# Editing a nanobody against a HicB family antitoxin

The starting design is a nanobody (VHH) that lies across the strands and a neighboring helix of a type II toxin-antitoxin system HicB family antitoxin from Alphaproteobacteria.

Target sequence: MADTHYEIRVTPLSQEDGGGYMAMVPDLDGCVSDGETPQEAVANAMDAIAQWLQARQEMGRAIPAPGSAARQQSHPRKPEKLAGG

Starting nanobody: EVQLVESGGGLVQAGGSLRLSCAASGFTVSGGIGYWYRQAPGKEREWVAAILVRGKALYADSVKGRFTISRDNSKNTVYLQMNSLKPEDTAVYYCNVFKRDSGGRARNYWGQGTQVTVSS

Numbering runs sequentially along each chain, not by an antibody scheme. The binder's CDR1 and CDR2 loops cover the target's strand residues Met22 and Val32 to Asp34, while CDR3 meets the helix at Asn44, Asp47, Ala48 and Gln51. Framework residues reach the target's Asp29, Gly30, Arg56 and Met59.

All structures and outcomes here are computed, not measured, with each effect judged by a prediction model's score for the interface. Each step edits the current lead, the best design so far.

## Step 1: R54V and F98L

The binder's Arg54 (CDR2) touches the target's Gly18, Gly35 and Glu36 and hydrogen-bonds to Asp34 through its backbone. Phe98 (CDR3) rests on the target's Asp47, Ala48 and Gln51. What do smaller, aliphatic side chains do?

Result: The pair is superior by the score and becomes the current lead. Val54 keeps the backbone bond and Gly18, Leu98 touches only Ala48, and the binder's Glu44 gains a salt bridge to the target's Arg61. Bulk seems unnecessary here, though neither edit can be credited alone.

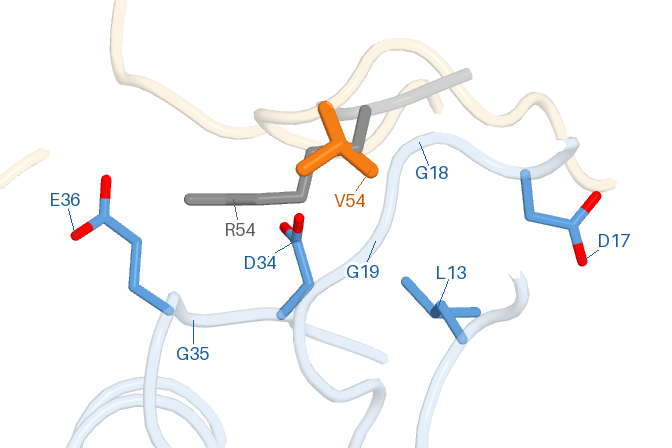
R54V near the target's Gly18, Asp34 and Glu36, with the old side chain gray, the new one orange and target residues blue. Here and below, any dashes link polar atoms that lie close in one sampled model; the text counts only contacts that most of the models share.

## Step 2: L52F

The binder's Leu52 (CDR2) lies against the target's Met22, Ser33 and Asp34. How does an aromatic ring fare there?

Result: By the score, it is inferior. Phe52 adds the target's Leu13 and Val32, but the binder's Leu98 loses Ala48 and other contacts rearrange. The ring may disturb how CDR3 sits.

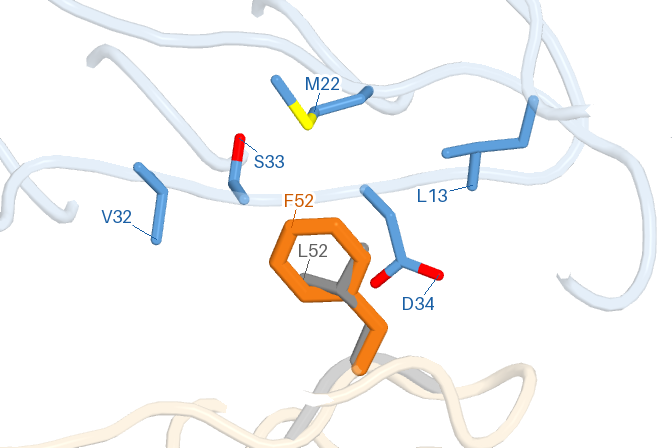
L52F near the target's Leu13, Met22 and Val32, with the old binder laid onto the new pose.

## Step 3: Y35W and S102R

The binder's Tyr35 (CDR1) hydrogen-bonds to the backbone of the target's Val32, while Ser102 (CDR3) has no lasting contact. What follows from enlarging both?

Result: This design is superior by the score, so both edits carry forward. Trp35 bonds to the backbone of the target's Gly30 and leans on Val32, while Arg102 stays uninvolved and the Arg61 salt bridge disappears. The indole's combination of hydrogen bonding and nonpolar surface is a plausible cause, but is not tested alone.

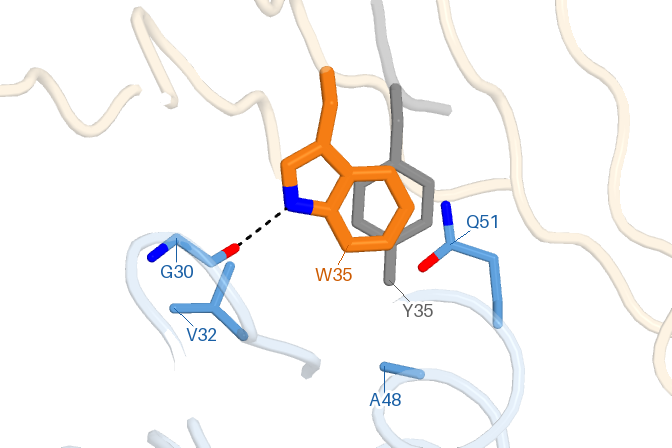
Y35W near the target's Gly30, Val32 and Ala48.

## Step 4: V54K and K56Y

In CDR2, Val54 meets the target's Gly18 and Asp34, and Lys56 touches Leu13 and forms a salt bridge with Asp17. Can the positive charge move?

Result: The score rates this far inferior, and the pose changes. Lys54 pairs with the target's Glu36, and Tyr56 touches Leu13, Asp17, Met22 and Pro79. Perhaps these cannot replace the lost Asp17 salt bridge.

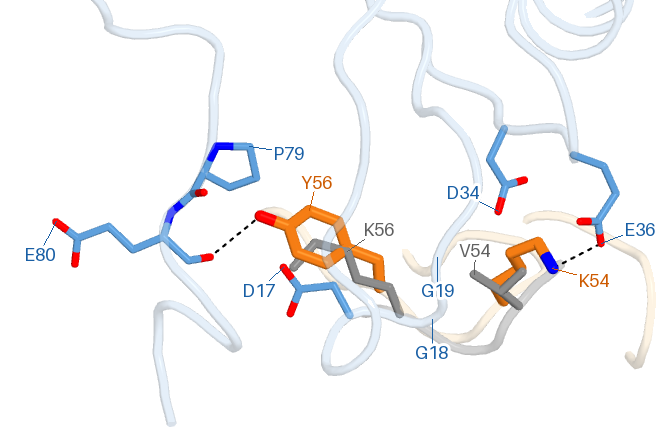
K56Y and V54K near the target's Asp17, Gly18, Glu36 and Pro79.

## Step 5: V29I

The binder's Val29 (CDR1) has no consistent contact with the target. Does an extra carbon matter?

Result: The designs are about level by the score, and Val29 stays. Ile29 also lies off the interface, which probably explains the tie.

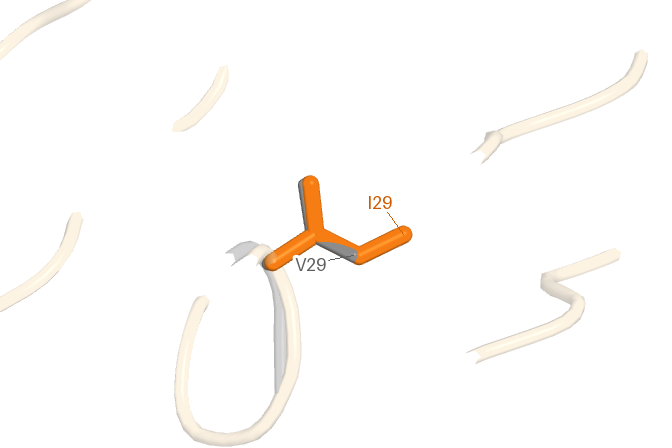
V29I, with no target residue close enough to draw.

## Step 6: W35T and L52W

The binder's Trp35 meets the target's Gly30 and Val32, and Leu52 covers Met22 and Val32 to Asp34. What if the tryptophan moves from CDR1 to CDR2?

Result: The variant is far inferior by the score, with no reliable placement on the target. Threonine may leave a gap, tryptophan may crowd the strands, or both.

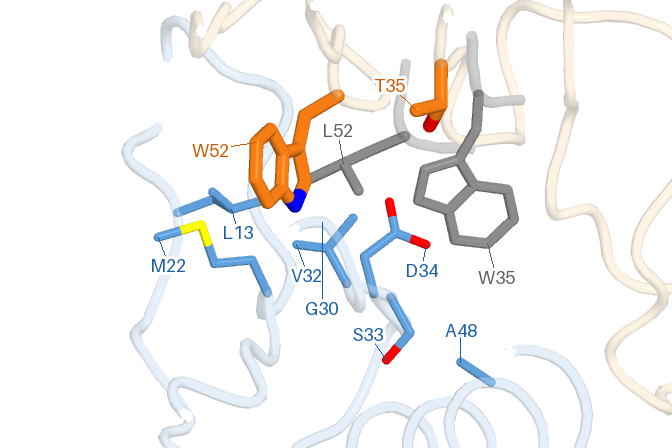
L52W and W35T near the target's Met22, Gly30 and Val32.

## Step 7: Y59R and N108D

The binder's Tyr59 (CDR2) makes no regular contact, while Asn108 (CDR3) touches and hydrogen-bonds to the target's Gln51. How do charges fare at these positions?

Result: Together they are far inferior by the score. Asp108 still touches Gln51 but loses the bond, and Arg59 makes no stable contact. The lost bond is a likely cost, though Arg59 could contribute.

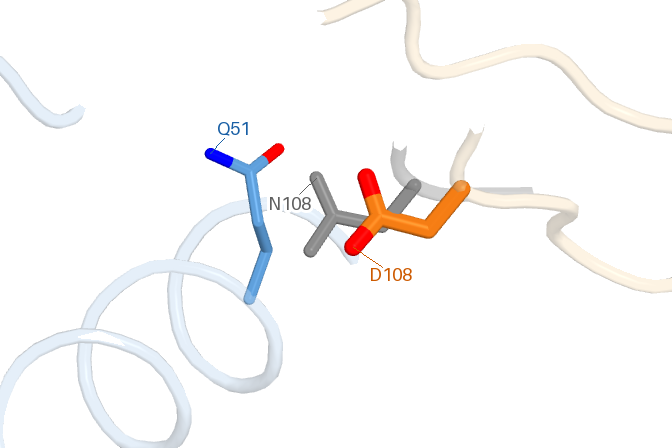
N108D beside the target's Gln51.

## Step 8: W35Y and V54R

The binder's Trp35 engages the target's Gly30 and Val32, and Val54 engages Gly18 and Asp34. What does restoring the starting residues do?

Result: The reversion is inferior by the score. Tyr35 bonds to Val32's backbone but loses the nonpolar contact, Arg54 adds nothing over valine, and Leu98 leaves the target's Asp47. This supports Trp35 and Val54 jointly.

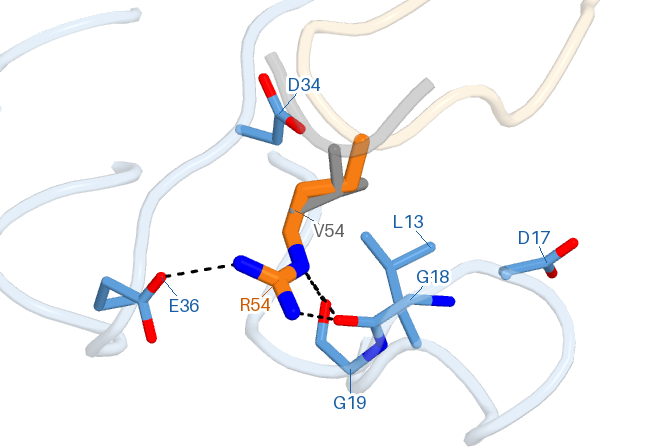
V54R near the target's Gly18, Asp34 and Glu36.

## Step 9: R100Y

The binder's Arg100 (CDR3) hydrogen-bonds to the target's Asn44 and forms a salt bridge with Asp47. How does tyrosine compare?

Result: On its own, this edit is far inferior by the score. Tyr100 touches Ser33, Asn44 and Asp47 and bonds to Asn44's backbone, while Leu98 loses Asp47. A neutral ring cannot form the salt bridge, which suggests that the charge matters.

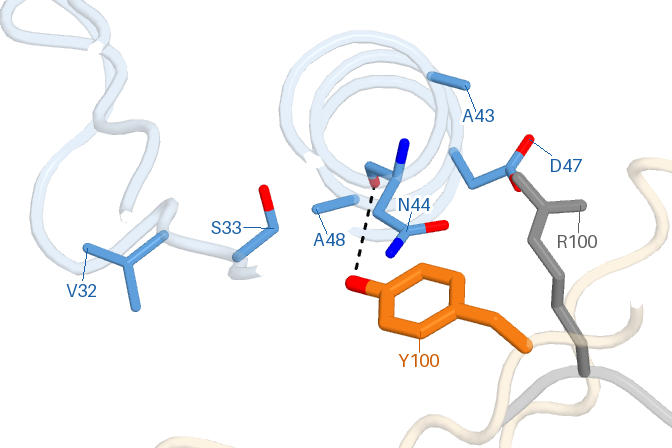
R100Y near the target's Ser33, Asn44 and Asp47.

## Step 10: N96R and R100V

In CDR3, Asn96 has no persistent contact, while Arg100 holds the target's Asn44 and Asp47. What happens when the arginine is relocated?

Result: By the score, the design is far inferior. Arg96 only grazes the target's Ala48, Gln51 and Trp52, Val100 just brushes Asn44 and Asp47, and Leu98 again loses Asp47. The relocated charge apparently cannot replace the salt bridge.

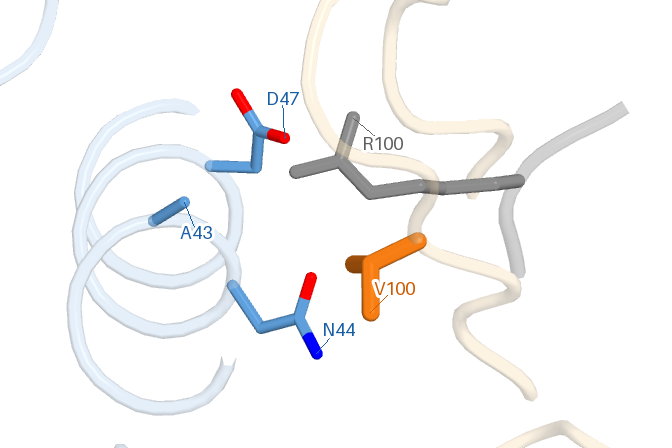
R100V near the target's Ala43, Asn44 and Asp47.

## Step 11: N108R

The binder's Asn108 hydrogen-bonds to the target's Gln51. Does a long, positive side chain suit this spot?

Result: Arginine is far inferior by the score. It touches Gln51 without bonding. Despite gains elsewhere, the binder's Arg45 loses the target's Met59, and Leu52 loses Val32 and Ser33. Its length may unsettle the wider fit.

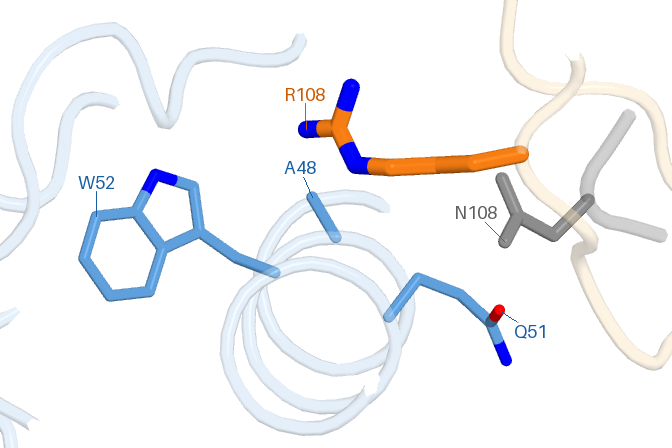
N108R near the target's Ala48, Gln51 and Trp52.

## Step 12: K56R and R100L

The binder's Lys56 and Arg100 form salt bridges with the target's Asp17 and Asp47, respectively. What comes of arginine at the first and leucine at the second?

Result: The score marks the pair far inferior, and the model finds no dependable pose. Losing Arg100 is the likelier cause, given step 9, so K56R itself remains unjudged.

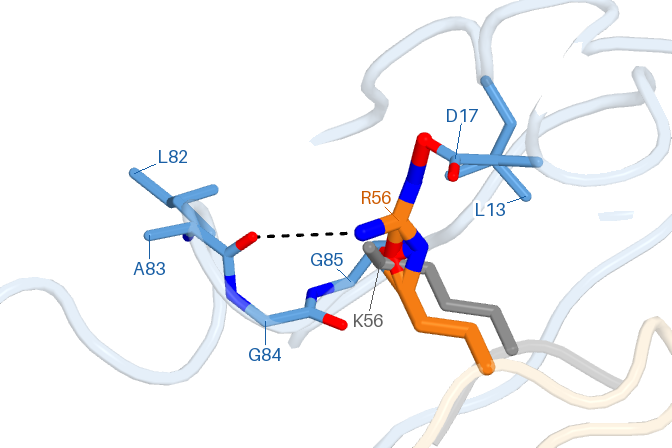
K56R near the target's Leu13 and Asp17.

## Step 13: L98S

The binder's Leu98 rests against the target's Asp47 and Ala48. How does a small polar residue perform?

Result: Serine is far inferior by the score. It makes no sustained contact, and the binder repositions. Ala48 probably needs a nonpolar partner long enough to reach it.

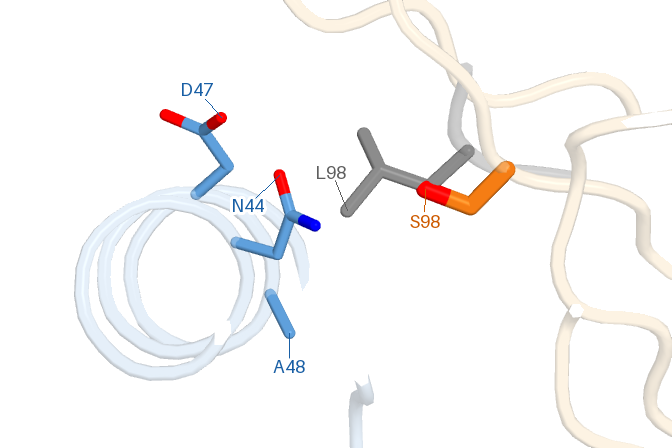
L98S near the target's Asn44, Asp47 and Ala48.

## Step 14: N96Q and R100V

The binder's Asn96 lacks a steady partner, and Arg100 engages the target's Asn44 and Asp47. What does glutamine do alongside valine?

Result: This combination is far inferior by the score and yields no trustworthy pose. As with the other Arg100 replacements, the missing salt bridge is a likely cause, though Gln96 may contribute.

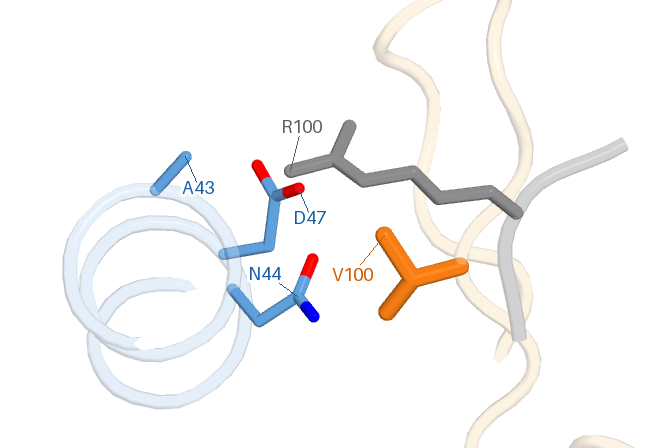
R100V beside the target's Asn44 and Asp47.

## Step 15: I33Y

The binder's Ile33 (CDR1) sits against the target's Ser33. What is the effect of a ring bearing a hydroxyl?

Result: The edit is far inferior by the score. Tyr33 keeps Ser33 and adds hydrogen bonds to the backbone and side chain of the target's Asp34, so the contacts do not explain the drop.

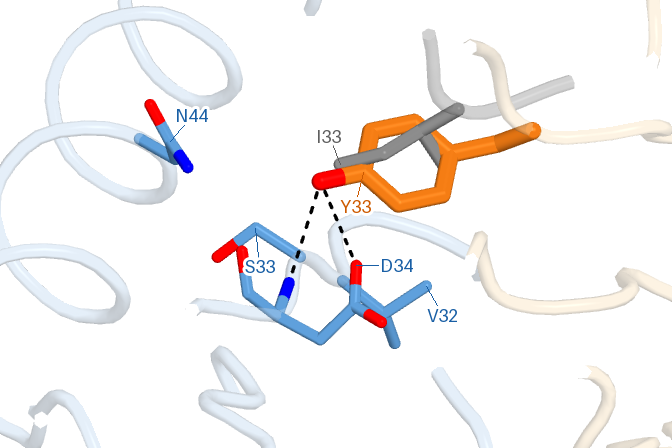
I33Y near the target's Ser33 and Asp34.

## Step 16: N108S

The binder's Asn108 touches and hydrogen-bonds to the target's Gln51. What does a shorter polar side chain do?

Result: Serine is superior by the score and enters the current lead. It keeps the bond while the pose adjusts, and Leu98 gains Gln51. Its small size may let CDR3 settle better against the helix.

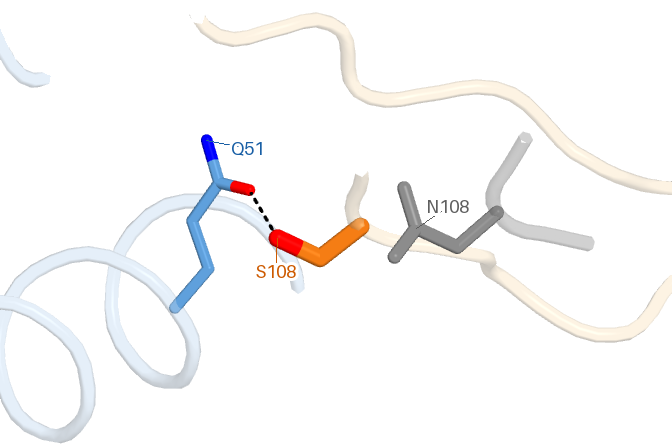
N108S beside the target's Gln51.

## What this target wants from a binder

The best design carries Y35W, R54V, F98L, S102R and N108S. It is far superior to the start by the score, and its interface is predicted with confidence.

Final nanobody: EVQLVESGGGLVQAGGSLRLSCAASGFTVSGGIGWWYRQAPGKEREWVAAILVVGKALYADSVKGRFTISRDNSKNTVYLQMNSLKPEDTAVYYCNVLKRDRGGRARSYWGQGTQVTVSS

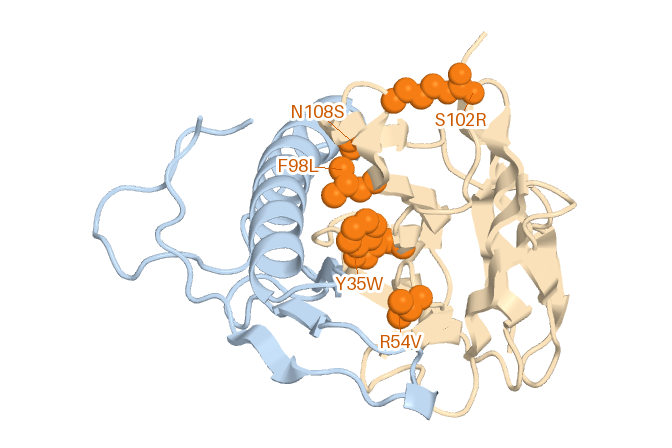
The final complex, with the target pale blue, the binder pale orange and side chains that differ from the start as orange spheres.

Along the target's helix, the predictions favor Arg100 for Asn44 and Asp47, nonpolar Leu98 against Ala48, and small, neutral Ser108 bonding to Gln51. Over the strands, they favor aliphatic Ile33 and Leu52. Trp35 at the target's Gly30 and Val32, Val54 at Gly18 and Asp34, and Lys56 at Asp17 are also favored, though only paired edits support them.

The predictions argue against removing the charge at binder position 100, placing serine at 98 or arginine at 108, and putting aromatic rings at 33 or 52. Extra contacts alone do not make a design superior by the score.